Q: The target is a Solanum reverse transcriptase zinc-binding domain-containing protein, or possibly one domain of it.

Target sequence: MKRGIQLSPRCFLCGEEAETVNHLFLHCRITNILWSIFINSKGLLWVMPRNIVQALKIWSSFAYISGHKERWKIIPTCIWWSVWKERNLRCFQNKSNSIQKMKMNCLVLFHFWCKQEYMEDLESVMNALDTL

Starting minibinder, 79 residues: MSEKTELAIIALGVFGIMAIFMGLMKNPKNPKKGLKEASDFADRLFERLKKKIKKEDYEELEEVYEQVKQIIRDLLKEV

Predicted structure:
């Protein structure tokens, strides 16, 4: 059986829209709650772009002017892993976490990854795997 | 499913998604290049992780690998 993001079931997180890559990672009401943790904490005026490529392009420019470029890059990954993990939990295991739990787990993951040297580039990740 | 397999699944998902986003953020003027780099990284990661689990568990890891690859394919349609 194929497992993945497909047209035409309702989004497993919000139940309101078709589950597309752009919906799941940007426009879903639940996903936006996670984005708002970081956007509001940084005082950003943000309008969510239409697609992921545009969103990451703009996010990169904020990292450039924020002065915390390395940690800034981790934020989208934390959000999207948290969303993807929750989506798979609901879809394949018929279990779910509360939004408060999702927010806490996302923040814990963010702080954990900010401390890891190998999160600065992908070759460092690959090298770390070789030593395990 | 073994604990090693569960950890491999998590690693593939986390670092596969990270590769996509870092590829796009490092290549803002050439997102297709960034996505192709992420695809190559996901392939290498999948092969490395397969070596750490039993062959009977490969299908479980492959499912996550295919999800990461599908995200990349969907994003390539938009660039």
């Amino acid at each position: 059986m194929k497992r993945g993001i497909q047209l035409s079931p309702r989004c497993f997180l919000c139940g309101e829209e078709a589950e597309t890559v752009n919906h799941l990672f940007l426009h879903c009401r639940i996903t936006n709650i996670l984005w708002s943790i970081f956007i509001n904490s940084k005082g950003l005026l943000w309008v969510m772009p239409r697609n992921i490529v545009q969103a990451l392009k703009i996010w990169s420019s904020f990292a450039y002017i924020s002065g915390h470029k390395e940690r800034w890059k981790i934020i989208p990954t934390c959000i999207w892993w948290s969303v993807w993990k929750e989506r798979n939990l609901r879809c394949f295991q018929n279990k779910s976490n509360s939004i408060q739990k999702m927010k806490m787990n996302c923040l814990v993951l963010f702080h954990f990854w900010c401390k890891q040297e190998y999160m600065e580039d992908l070759e460092s990740v690959m090298n770390a795997l070789d030593t395990l | 499913m073994s604990e090693k397999t569960e950890l491999a699944i998590i690693a593939l998902g986390v670092f596969g998604i990270m590769a996509i986003f870092m590829g796009l953020m490092k290549n803002p003027k050439n997102p297709k290049k960034g996505l192709k780099e992420a695809s190559d990284f996901a392939d290498r990661l999948f092969e490395r992780l397969k070596k750490k689990i039993k062959k009977e568990d490969y299908e479980e890891l492959e499912e996550v690998y295919e999800q990461v690859k599908q995200i990349i394919r969907d994003l390539l349609k938009e660039v």

What is the site like?

A: It is mostly helical and hydrophobic, including target Leu56, Trp80, Trp81, Trp84 and Trp113, and a stretch from Tyr118 to Asp130 that mixes nonpolar and acidic side chains. All three binder helices touch it. Every structure and binding outcome here is a computed prediction, not a measurement.

Q: What does F21V, in binder helix 1, do in the first round?

A: Predicted affinity rises sharply, making this the baseline. Phe21 lay against target Leu56, Pro76, Thr77 and Trp80; valine keeps Pro76 and Trp80 and adds Lys73. The smaller side chain may let the helix settle better, since binder Met18, Met22 and Met25 find new partners.

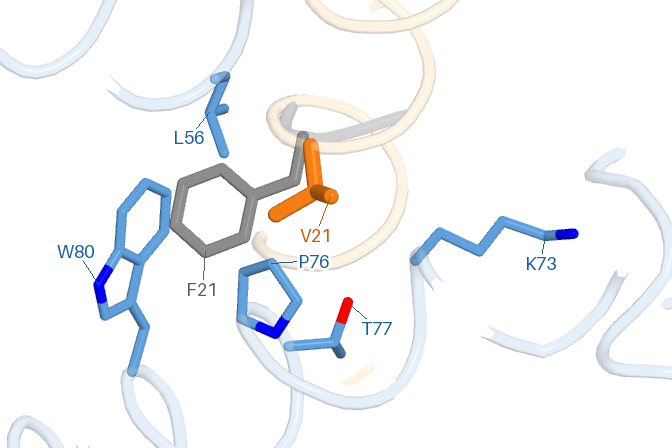
F21V, with the old side chain gray, the new one orange, and target Leu56, Lys73, Pro76, Thr77 and Trp80 blue. Throughout, dashed lines are the polar contacts of just the one model drawn; the discussion ignores those that don't recur across predictions.

Q: And V21A with D74T?

A: The design is much less likely to bind, by the model. Alanine trims the side chain facing target Pro76 and Trp80, while binder Asp74 had touched the target's Val21. No reliable pose emerges, so the cause stays open.

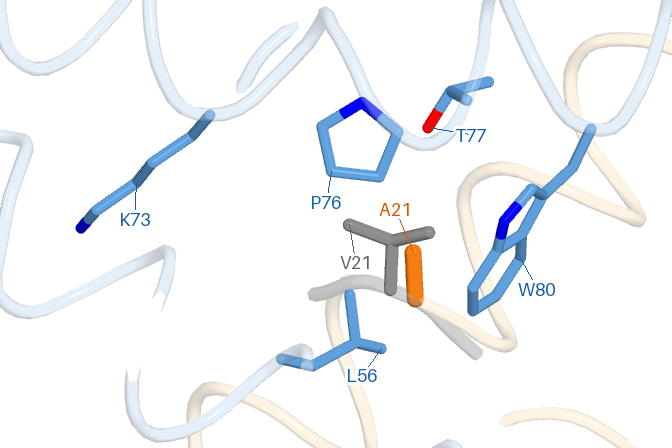
V21A, shown with target Leu56, Pro76 and Trp80.

Q: What about R44Q in helix 2 and E78Q in helix 3?

A: The predicted effect is strongly negative. Gln78 preserves the hydrogen bond to target Asn22, but Gln44 trades a salt bridge with target Glu123 and contact with Met126 for Leu122. That suggests position 44 is responsible, though neither edit is isolated.

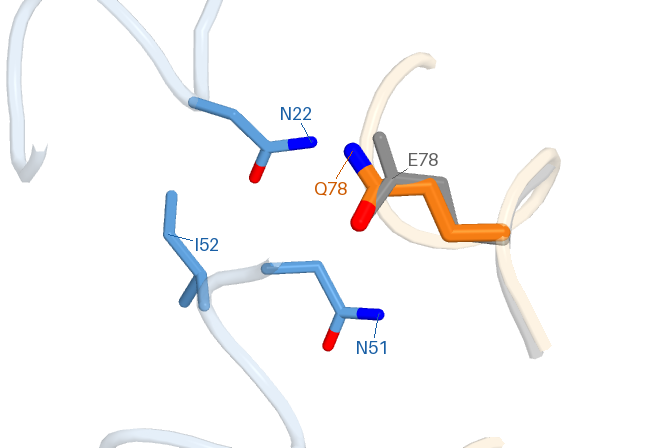
E78Q near target Asn22, Asn51 and Ile52.

Q: How do F15W and F41R fare?

A: Predicted affinity falls. Trp15 leaves target Tyr118 and Val125 for Trp113 and Met119 through Leu122. Phe41 rested on target Leu122, Val125 and Met126, whereas arginine finds no lasting partner, plausibly because its charge suits that greasy patch poorly.

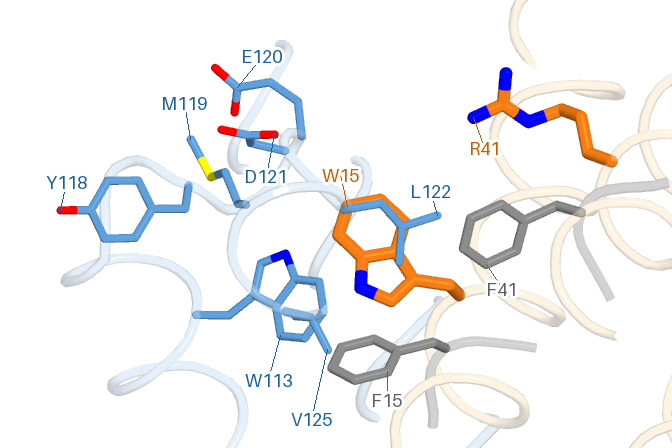
F15W and F41R with target Trp113, Tyr118, Leu122 and Val125.

Q: What comes of I17M with I71L?

A: This design is predicted to bind more tightly and becomes the baseline. In helix 1, Met17 retains target Thr77, Trp80 and Trp81 but releases Trp84. In helix 3, Leu71 touches target Phe25 and Trp84 as isoleucine did. Binder Phe15 gains target Trp113 and Met119, so the pair may improve packing indirectly.

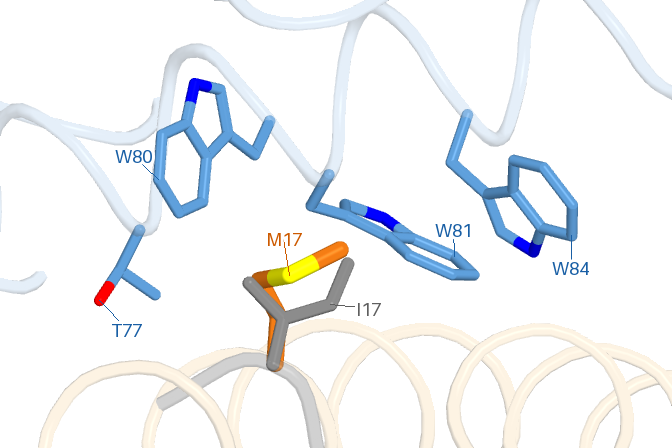
I17M among target Thr77, Trp80, Trp81 and Trp84.

Q: And L71F alone?

A: Predicted affinity drops steeply. The ring keeps target Phe25 but leaves Trp84 for the target's Val21 and Ile52, and binder Gln67 loses target Asn88. Phenylalanine may be too bulky to sit where leucine does.

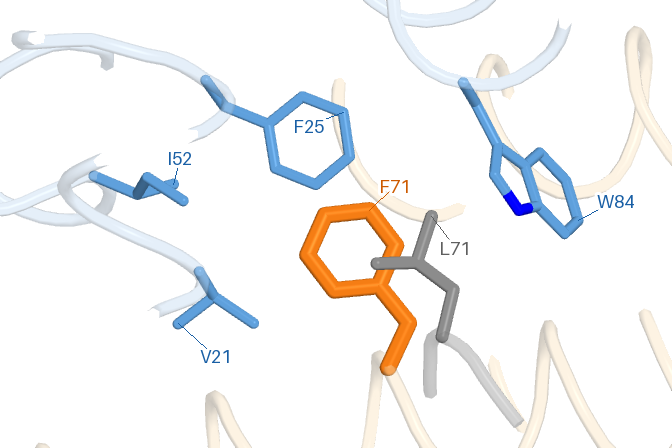
L71F with target Val21, Phe25, Ile52 and Trp84.

Q: What if V21F and L71I restore those starting residues?

A: The binder is predicted to bind far more weakly. Ile71 keeps leucine's partners, while Phe21 gains target Trp59 and Lys73 but loses Trp80, as does binder Met17. Crowding at position 21 would agree with the first round.

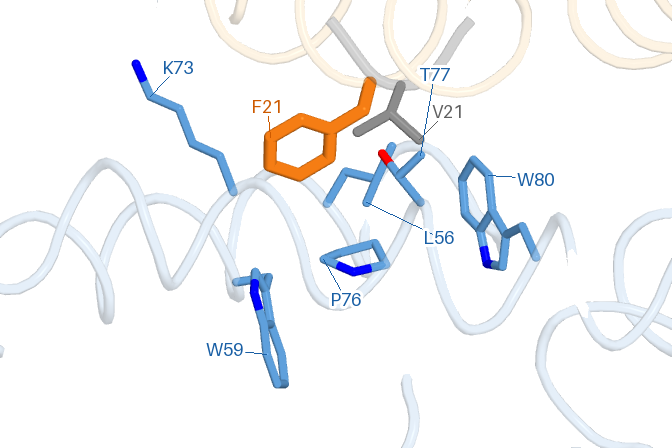
V21F beside target Leu56, Trp59, Lys73, Pro76 and Trp80.

Q: What do T5S and I10K do in helix 1?

A: Their predicted effect is positive, and both join the baseline. Ile10 only grazed target Trp113, and Thr5, Ser5 and Lys10 have no persistent target partner. Elsewhere, binder Leu7 gains target Leu132, Arg48 gains target Leu129 and Val68 gains target Trp81. The edited residues' own contacts don't explain the gain.

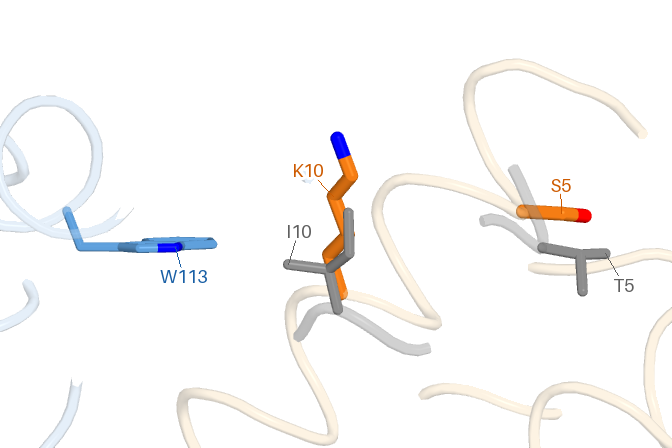
I10K and T5S, shown with target Trp113.

Q: How about L7I with F41Y?

A: The model makes binding less likely. Position 7 shifts from target Trp113 and Leu132 to Leu129. Tyr41 merely brushes target Leu122, losing Val125 and Met126; its hydroxyl may be awkward to bury there.

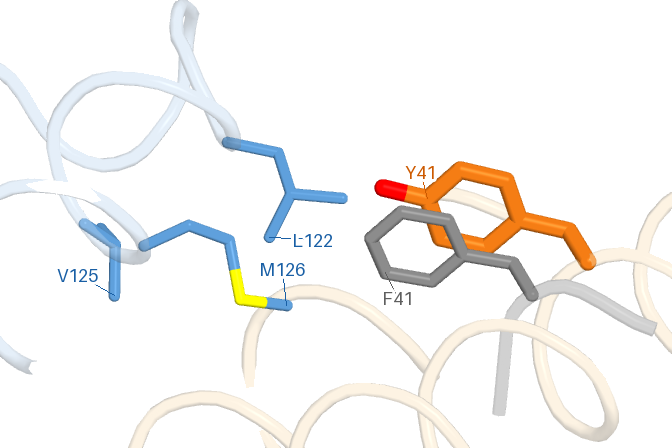
F41Y facing target Leu122, Val125 and Met126.

Q: What happens with P31R in helix 2?

A: Predicted affinity falls a long way. Proline sat against target Val53, while arginine reaches target Met1 instead, and helix 1 loses contacts with target Tyr118, Met119 and Leu132. Compact, rigid proline may help position the whole binder.

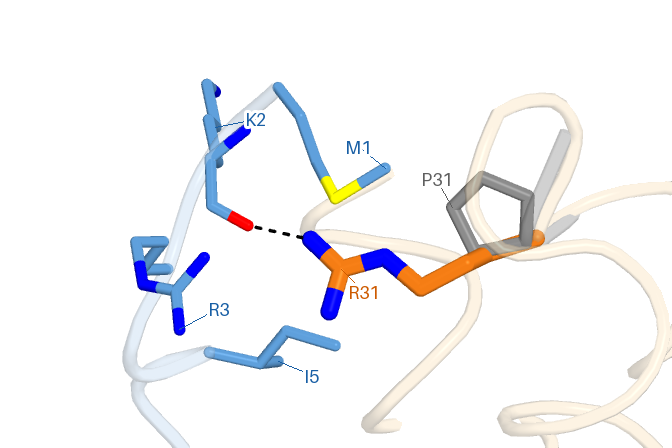
P31R near target Met1, Lys2, Arg3 and Ile5, with the old binder overlaid on the new pose.

Q: And G13Y together with R48D?

A: Much weaker binding is predicted, although Tyr13 makes fuller contact with target Trp81 than glycine did. Arg48 formed a salt bridge with target Asp130, hydrogen-bonded to Met126's backbone and lay along Met126 and Leu129. Aspartate only skims Met126, and its charge probably repels Asp130.

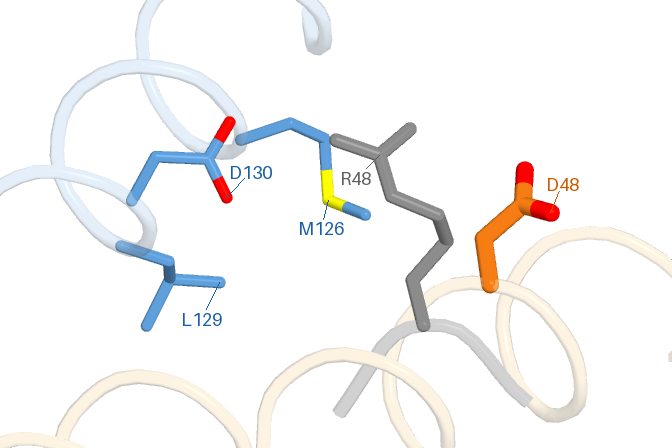
R48D beside target Met126, Leu129 and Asp130.

Q: What does the round with R44G and Q67K show?

A: A large negative predicted effect. Glycine gives up target Met126 and may loosen helix 2. Lys67 keeps target Asn88 and adds Phe92, but the backbone hydrogen bond involving target Trp84 disappears. Either edit could be responsible.

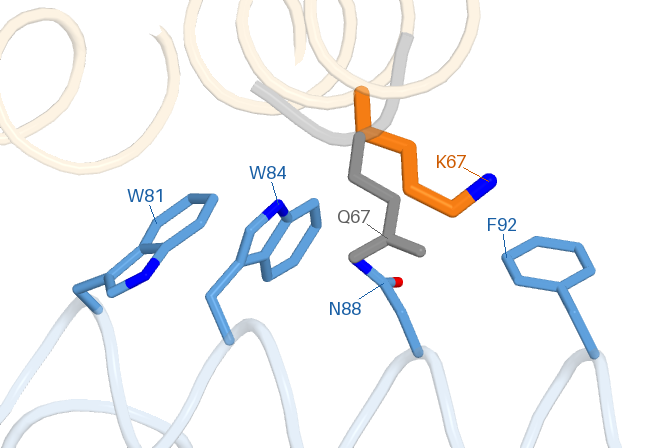
Q67K with target Trp81, Trp84, Asn88 and Phe92.

Q: What about L45V and E63P?

A: Predicted affinity is about unchanged, so the baseline stays. Valine still reaches target Leu129, and Glu63 had only a faint contact with target Arg3 to lose.

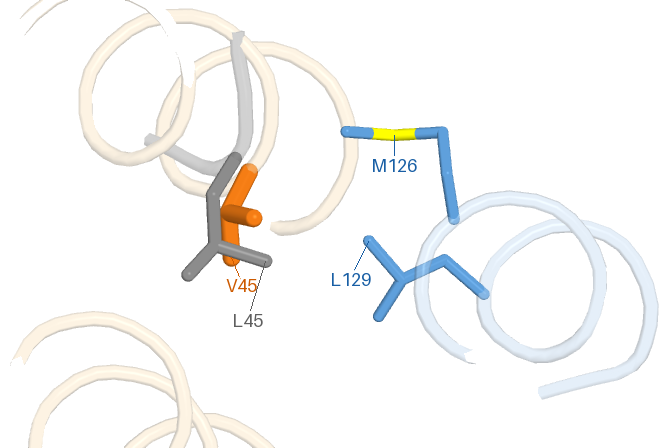
L45V next to target Met126 and Leu129.

Q: How does helix 1 take M18Y with V21M?

A: The design is predicted to bind much more weakly. Tyr18 keeps target Met119 and Leu122, adding Thr77, Val125 and a hydrogen bond to Met119's backbone. Met21, however, loses target Trp80. The larger side chains may disturb the helix's fit despite the added contacts.

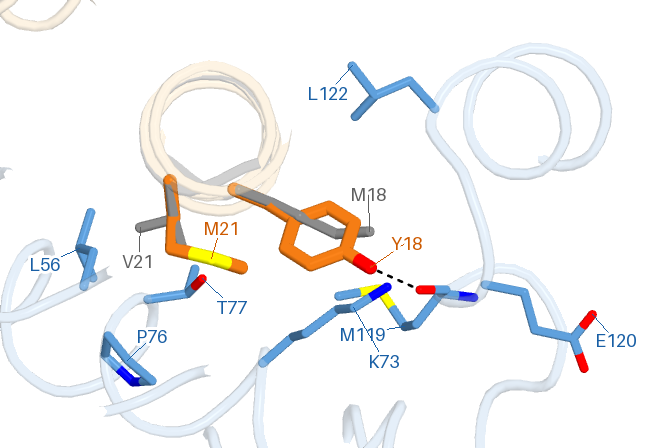
M18Y and V21M with target Leu56, Pro76, Thr77, Met119 and Leu122.

Q: And L24T, further along that helix?

A: Binding becomes far less likely, by the model. Threonine keeps target Leu56 and adds Val53, but binder Val21 loses Leu56. A shorter, polar side chain probably covers this hydrophobic patch less well.

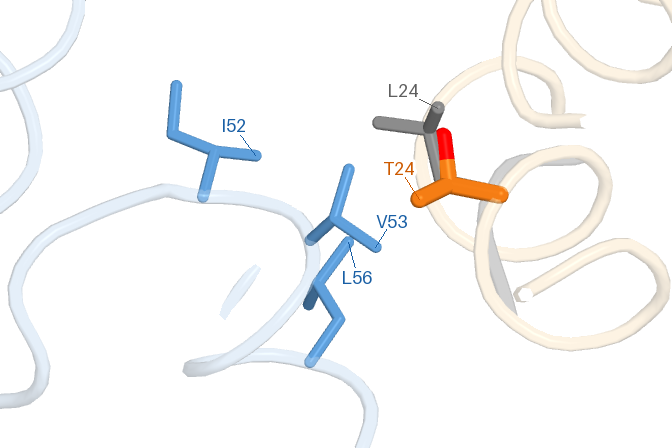
L24T near target Ile52, Val53 and Leu56.

Q: What follows from M22L with L71K?

A: Predicted affinity falls sharply, with no trustworthy pose to interpret. Met22 had touched target Lys73, Asp121 and Leu122, and Leu71 target Phe25 and Trp84. Burying lysine's charge by those rings could be costly, but that is conjecture.

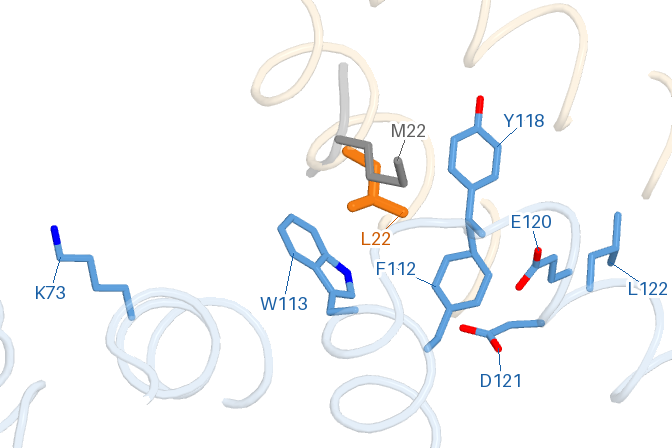
M22L, shown with target Lys73, Asp121 and Leu122.

Q: Which design is best overall?

A: The one carrying T5S, I10K, I17M, F21V and I71L, which is predicted to bind far more tightly than the start, with a confidently modelled interface.

Final sequence: MSEKSELAIKALGVFGMMAIVMGLMKNPKNPKKGLKEASDFADRLFERLKKKIKKEDYEELEEVYEQVKQLIRDLLKEV

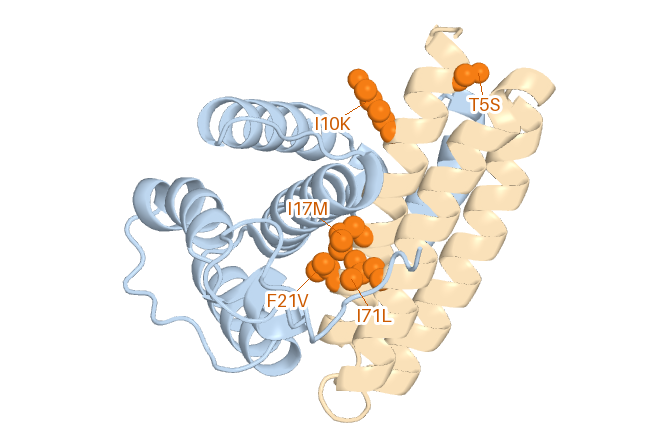
The final complex, with the target pale blue, the binder pale orange and side chains differing from the start as orange spheres.

Q: So what does this target want from a binder?

A: The predictions favor a closely fitted hydrophobic face on helix 1. Binder Val21, against target Leu56, Pro76 and Trp80, has the clearest support. Around it, Met17 meets target Trp80 and Trp81, Leu24 covers target Leu56, and Phe15 and Met18 lie by target Met119.

In helix 2, they favor Pro31 at target Val53, Phe41 on the target's Leu122 patch, and arginines at 44 and 48 along target Met126, with Arg48 pairing with target Asp130. In helix 3, they favor Gln67 and an aliphatic Leu71 by target Trp84.

Single edits argue against phenylalanine at binder positions 21 and 71, threonine at 24 and arginine at 31. Paired edits suggest, less firmly, avoiding polar groups at 41, charge at 71 and removal of either helix 2 arginine.